The starting design was a nanobody set against a pyrin domain-containing protein from the damselfish family, Pomacentridae.

Target: MTTPKEILLRTLEELGKEEFDKFKWYLNQEGVLEDFKSIPKSRLEDANRVNTVDQMVQINGTTNAIKVTEKVLMKMNKIELVRKISRTIKECTGK

Starting nanobody: QVQLVESGGGLVQPGRSLRLSCAASGYTLSDSLVAWYRQAPGKQRELVASIFTLGHTVYADSVKGRFTISRDNGKNTVYLQMNSLKPEDTAVYYCNVIDNDYWGQGTQVTVSS

Predicted starting complex, target first:
Amino acid sequence: MTTPKEILLRTLEELGKEEFDKFKWYLNQEGVLEDFKSIPKSRLEDANRVNTVDQMVQINGTTNAIKVTEKVLMKMNKIELVRKISRTIKECTGK
Amino acid sequence: QVQLVESGGGLVQPGRSLRLSCAASGYTLSDSLVAWYRQAPGKQRELVASIFTLGHTVYADSVKGRFTISRDNGKNTVYLQMNSLKPEDTAVYYCNVIDNDYWGQGTQVTVSS
Repeated sequence: MTTPKEILLRTLEELGKEEFDKFKWYLNQEGVLEDFKSIPKSRLEDANRVNTVDQMVQINGTTNAIKVTEKVLMKMNKIELVRKISRTIKECTGK
Repeated sequence: QVQLVESGGGLVQPGRSLRLSCAASGYTLSDSLVAWYRQAPGKQRELVASIFTLGHTVYADSVKGRFTISRDNGKNTVYLQMNSLKPEDTAVYYCNVIDNDYWGQGTQVTVSS
């Protein structure tokens, strides 16, 4: 059974270094995450993908971490990755 | 056969409002990731707003606070409420089901004195 954290991790692993750094930058942007809690820069600097997933879930909870990820990827115009995470979430919640 | 039909476009004066509709046939929108895109002449198509299956939304910075995307599952329709329209909003607006990459044919919005 694939967990939500594993889905999020696989999603972030699809990002190259520059894209992942930009993803983390968005997680700190209050204006982008207005409906969700932004993540302080101190928790994100030097965070790898595993640490970042843990921070998203710790700060916002599992469901909101998924929403935040989809929102940020959409802002980054990563449409194929948005499709992939949306499909994967649907498949896992049907179990 | 899937069809997306946009409606509600037109010519309006700056500062006015329009509501665009995207109605689907042959496809159920309630569990879909739906977006509105727009394209002005000579420009690239750009995201305006999207609504995700879990209900959260994304807006382009240029429309945030003025536009609202919403979904009415009972009518199998997604809306874009466009308030405080500016000449810069002039474009063809397209509905897109991101999941399957379905597109409507677009509806023209013109904001002009």

All structures and binding effects described here were computed rather than observed. Residues are numbered sequentially along each chain, not by an antibody scheme.

The binder lay across a lysine-rich helical face. Its CDR2 residues Phe52, Leu54, His56 and Val58 covered the target's Lys67, Glu70, Lys71, Met74, Lys75 and Val82. In CDR3, Asp99 and Asp101 paired with target Lys90 and Arg83, while framework Asp61 and Lys64 paired with target Lys75 and Glu34.

## Design 1: N100D

Asn100 in CDR3 had no stable contact with the target. The N100D variant was predicted to keep roughly the starting affinity. Asp100 formed a salt bridge with target Arg87, but exposed ion pairs often barely repay the cost of shedding water. The substitution was not kept.

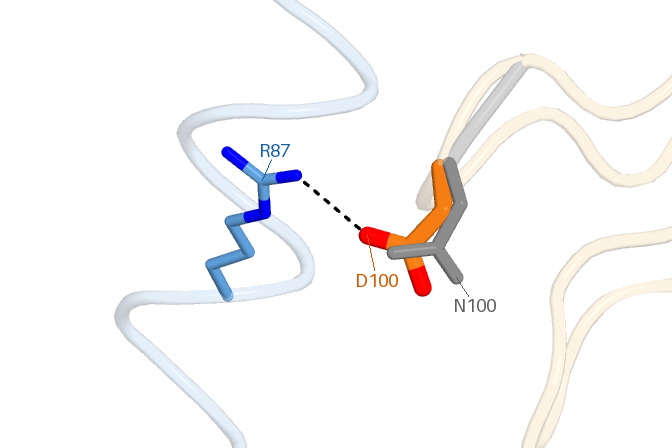
N100D beside target Arg87, with the old side chain gray, the new one orange and target residues blue. Throughout, dashed lines are the polar contacts of just the one model drawn; some don't hold up in repeat predictions, and the text doesn't count them.

## Design 2: S50R+L54W+I98F

Ser50 grazed target Met74, Leu54 rested on Lys67, and Ile98 met Met74 and hydrogen-bonded to Arg83 through its backbone. Predicted binding was far worse than for the running best, and no reliable pose emerged. Three larger side chains may have overcrowded the interface.

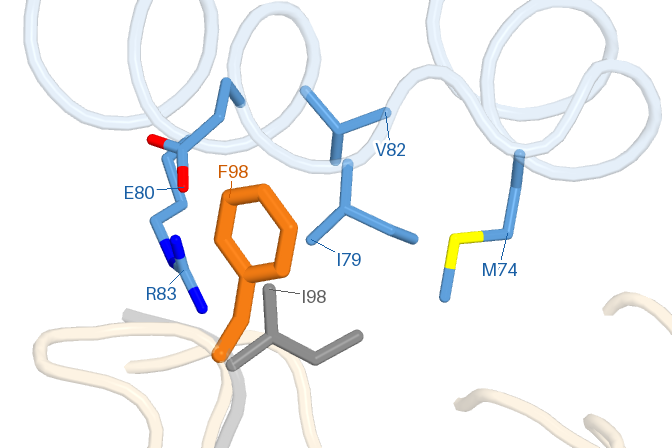
I98F laid onto the earlier design's pose, near target Met74, Val82 and Arg83.

## Design 3: F52W+L54S+D101P

Phe52 lay against target Glu70, Met74 and Val82, Leu54 against Lys67, and Asp101 paired with Arg83. The modelled binder bound far less avidly and could not be placed with confidence. Enlarging the central ring, shortening its neighbour or constraining CDR3 with proline could each have contributed.

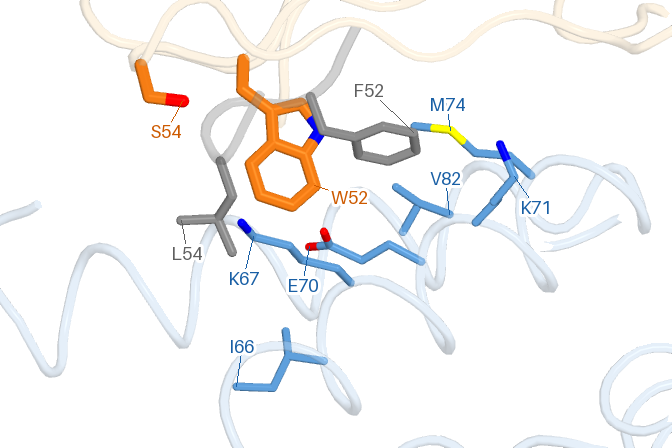
F52W and L54S near target Lys67, Glu70, Met74 and Val82.

## Design 4: T53W+L54Y+V58F

Thr53 brushed target Lys90, Leu54 touched Lys67, and Val58 sat on Lys71, Met74 and Lys75. This variant was predicted to bind much less readily. Trp53 made little contact, and Phe58 retained Met74 and Lys75. Tyr54 hydrogen-bonded to target Glu70, while binder His56 lost its bonds to Lys67 and Glu70, suggesting that the new rings had displaced it.

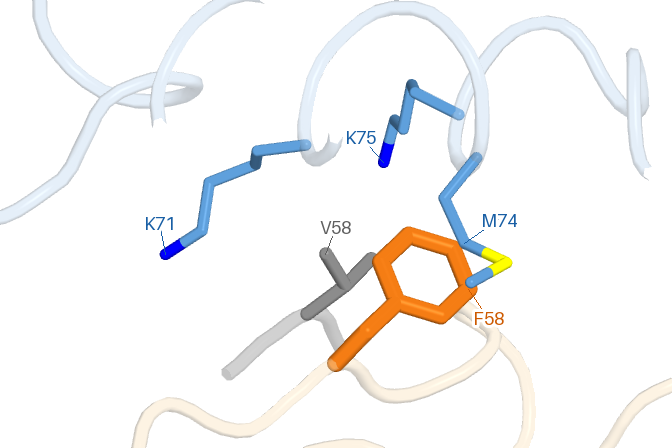
V58F against target Lys71, Met74 and Lys75.

## Design 5: L33T+S50T

Leu33 in CDR1 only skimmed target Val82, as Ser50 did Met74. After these substitutions, the binder was expected to hold on more tightly, and it became the running best. Thr50 settled against Met74, and both Thr33 and binder Asp99 hydrogen-bonded to target Ser86, although two backbone bonds elsewhere disappeared. A small hydroxyl side chain plausibly suited Ser86, but neither substitution was tested alone.

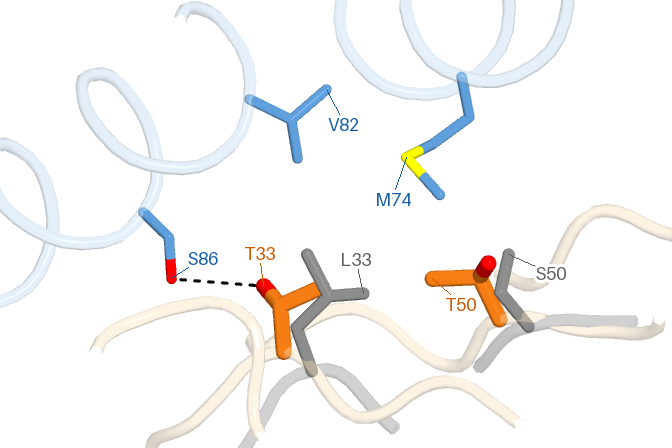
L33T and S50T near target Met74, Val82 and Ser86.

## Design 6: S32I+T50D

Ser32 lay at the edge of target Lys90, and Thr50 rested on Met74. Relative to the running best, the computed interaction was far weaker, with no dependable pose. Burying a carboxylate beside methionine would be costly, though Ile32 may have shared the blame.

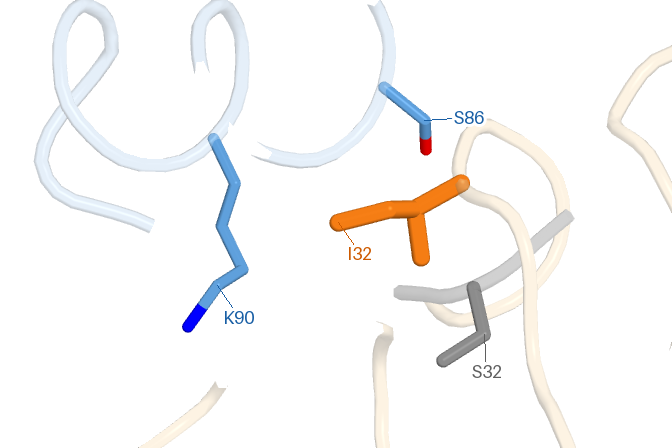
S32I near target Ser86 and Lys90.

## Design 7: S32W+Y59L

Ser32 and Tyr59 made only glancing contact with target Lys90 and Lys75, respectively. The variant was predicted to lose much of its affinity. The new side chains remained peripheral, yet binder Asp99 and Asp101 lost their bonds to target Ser86, Arg87 and Arg83. The local contacts did not explain this disturbance of CDR3.

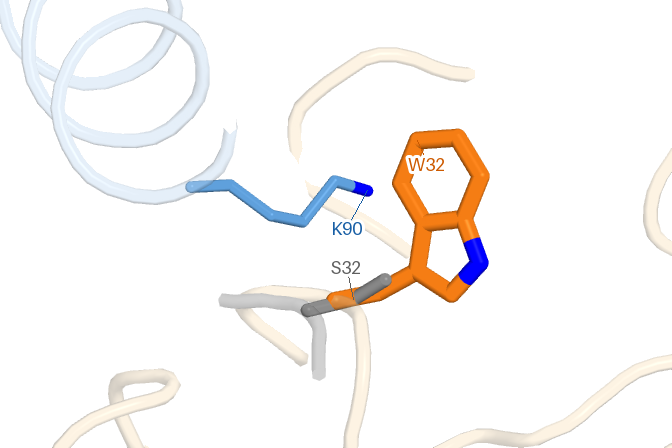
S32W beside target Lys90.

## Design 8: D31E+H56M

Asp31 leaned on target Lys90, while His56 lay along Lys67 and hydrogen-bonded to its backbone and to Glu70. Computed binding fell far below that of the running best, and the pose was uncertain. Methionine cannot reproduce histidine's hydrogen bonds, a likelier cause than the conservative D31E, though the two were not separated.

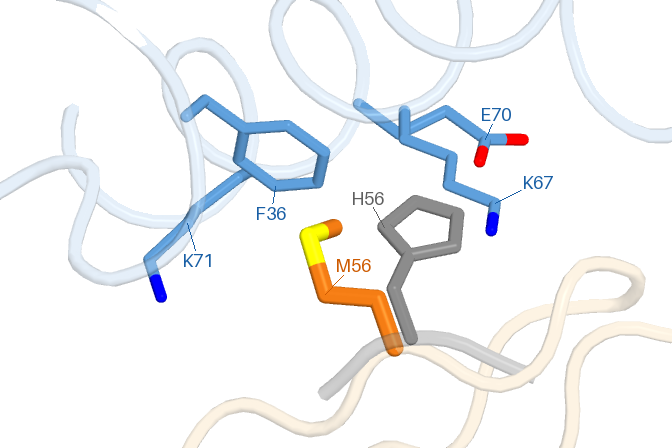
H56M among target Phe36, Lys67, Glu70 and Lys71.

## Design 9: Y27Q+T50Y+H56Y

Tyr27 hydrogen-bonded to target Lys90, Thr50 touched Met74, and His56 bridged Lys67 and Glu70. The binder was predicted to bind far less avidly, without a credible placement. Tyrosine may have been too large at 50 or unable to match histidine's bonding geometry at 56, and losing Tyr27 may also have mattered.

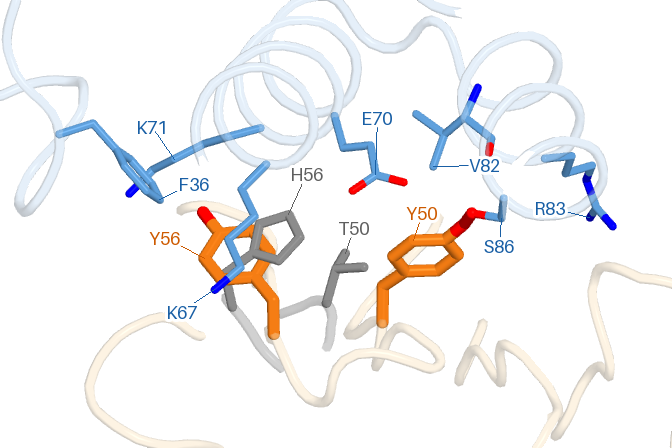
H56Y and T50Y near target Lys67, Glu70, Val82 and Ser86.

## Design 10: T33L+V58L+D99E

Thr33 and Asp99 both hydrogen-bonded to target Ser86, Asp99 also held Arg87 through its backbone, and Val58 covered Lys71, Met74 and Lys75. In the model, this variant bound less readily. Leu33 traded its bond for nonpolar contact with Val82 and Ser86, Leu58 lost Lys71, and Glu99 gained a salt bridge to Lys90 but released Arg87. Binder Thr50 and Asp61 also lost their partners, so the longer side chains may have shifted the fit.

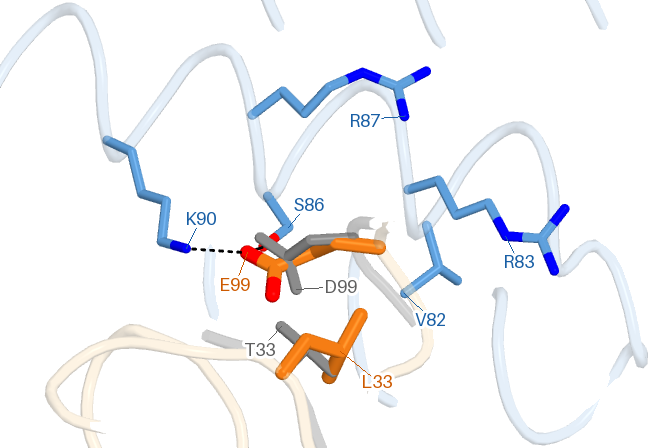
D99E and T33L near target Val82, Ser86, Arg87 and Lys90.

## Design 11: D31M+L54E

Asp31 touched target Lys90, and Leu54 lay on Ile66 and Lys67. The predicted hold was looser than that of the running best. Met31 made a backbone bond to Lys90, but Glu54 lost Ile66 and approached target Glu70, whose like charge probably repelled it. Binder Thr33 also lost its bond to Ser86.

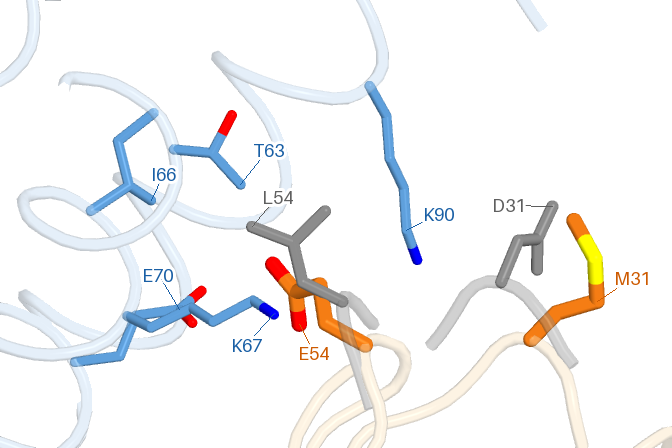
L54E and D31M near target Ile66, Lys67, Glu70 and Lys90.

## Design 12: T33H+F52H

Thr33 bonded to target Ser86, and Phe52 spanned Glu70, Lys71, Met74 and Val82. These substitutions made the modelled interaction far weaker and left the pose unresolved. Histidine may have been too polar for the patch under 52, too bulky at 33, or both.

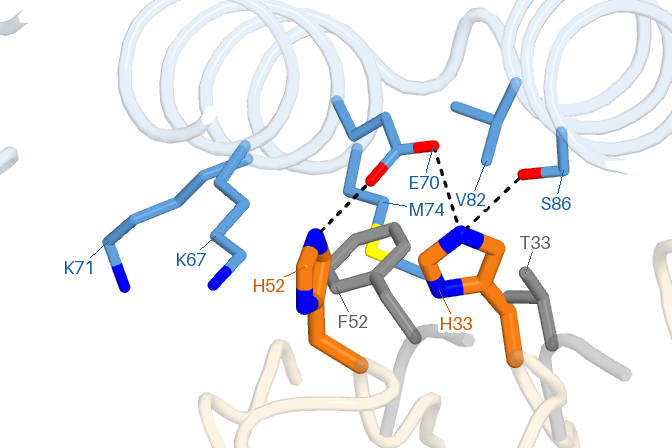
F52H and T33H near target Glu70, Met74, Val82 and Ser86.

## Design 13: V58Y

Val58 contacted target Lys71, Met74 and Lys75. The V58Y variant was predicted to gain affinity and became the running best. Tyr58 lay against Met74 and Lys75, while binder His56 and Thr57 took up contact with Lys71, and binder Lys64 no longer crowded the like charge of Lys75. The ring probably offered a broad surface for the methionine and lysine chains. Phenylalanine had appeared here only alongside other substitutions, so the role of the hydroxyl remained open.

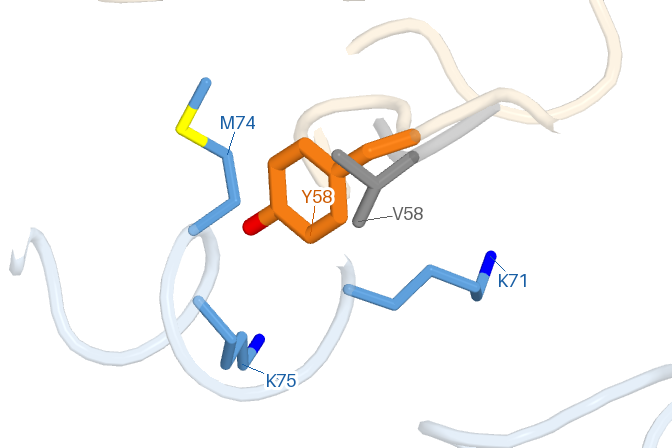
V58Y against target Lys71, Met74 and Lys75.

## Design 14: T53I+D99N

Thr53 scarcely reached target Ser86 and Ile89, and Asp99 bonded to Ser86 and Arg87. Predicted binding was about equal to that of the running best. Ile53 filled in against Ser86 and Ile89, and Asn99 bonded to the Ser86 backbone while keeping Arg87. Lost contacts between binder Phe52 and target Lys71, and between binder Lys64 and target Glu34, may have offset these gains. The pair was not adopted at this step.

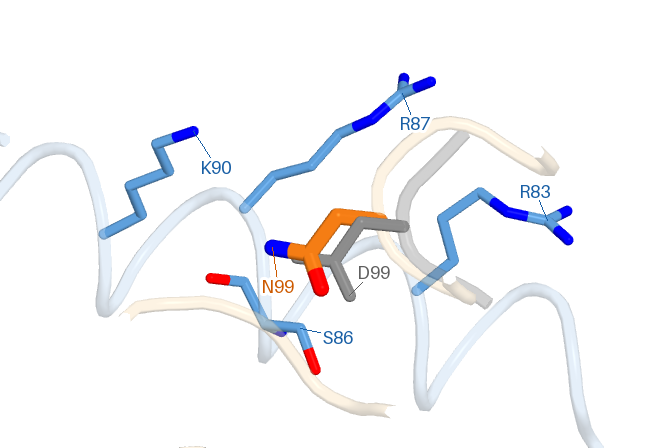
D99N among target Arg83, Ser86, Arg87 and Lys90.

## Design 15: L29I+D101N

Leu29 had no lasting target contact, whereas Asp101 formed a salt bridge with target Arg83. The binder was expected to bind much as before. Ile29 stayed clear of the target and Asn101 only grazed Arg83, suggesting that the salt bridge contributed little. The running best was unchanged.

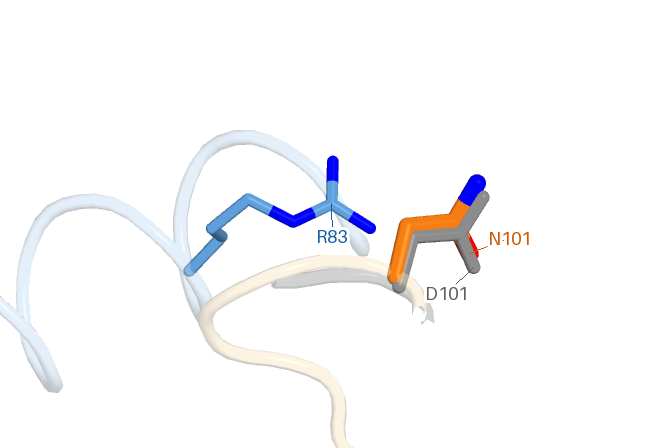
D101N beside target Arg83.

## Design 16: T50S+T53I+D99N

Thr50 rested on target Met74, Thr53 brushed Ser86 and Ile89, and Asp99 bonded to Ser86 and Arg87. This variant was predicted to bind more readily and became the running best. Ser50 eased away from Met74, Ile53 reached Ser86, Ile89 and Lys90, and Asn99 bonded to both the backbone and side chain of Ser86. Binder Thr33 added a backbone bond to Ser86 too. Only T50S distinguished this design from design 14, so the smaller residue may have let the loops seat more closely around Ser86.

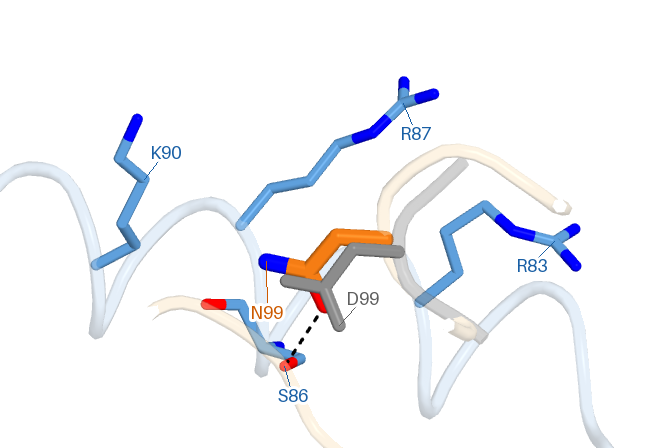
D99N near target Arg83, Ser86, Arg87 and Lys90.

## What the target favors

Design 16 was the best overall, with a confidently modelled interface and far better predicted binding than the start. It carried L33T+T53I+V58Y+D99N, with position 50 restored to serine.

Final nanobody: QVQLVESGGGLVQPGRSLRLSCAASGYTLSDSTVAWYRQAPGKQRELVASIFILGHTYYADSVKGRFTISRDNGKNTVYLQMNSLKPEDTAVYYCNVINNDYWGQGTQVTVSS

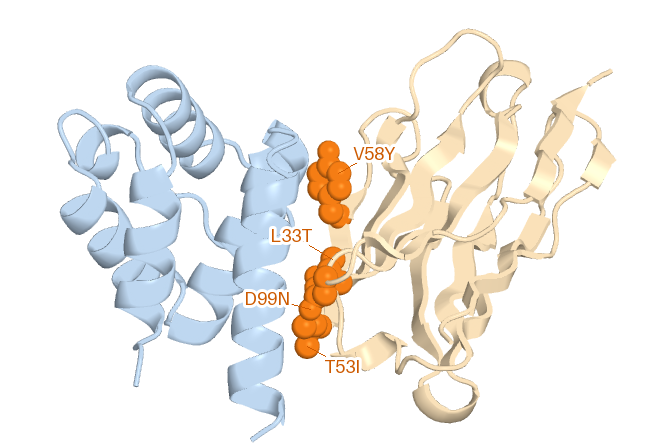
The final complex, with the target pale blue, the binder pale orange and side chains that differ from the start as orange spheres.

The predictions favored aromatic cover for target Met74 and its neighbouring lysines, supplied by binder Phe52 and Tyr58, with Leu54 on Lys67 and His56 bonding to Lys67 and Glu70. Around target Ser86, they favored compact hydrogen-bonding residues, Thr33 and Asn99, with nonpolar Ile53 reaching Ile89 and a small serine at binder position 50.

Adding or removing a salt bridge at binder positions 100 and 101 made little predicted difference, despite the target's many positive charges. The predictions disfavored designs with bulky or charged residues at 50, larger residues at 32 or 33, an acid at 54, or replacements for Phe52 or His56, although each of these was tested only in combination.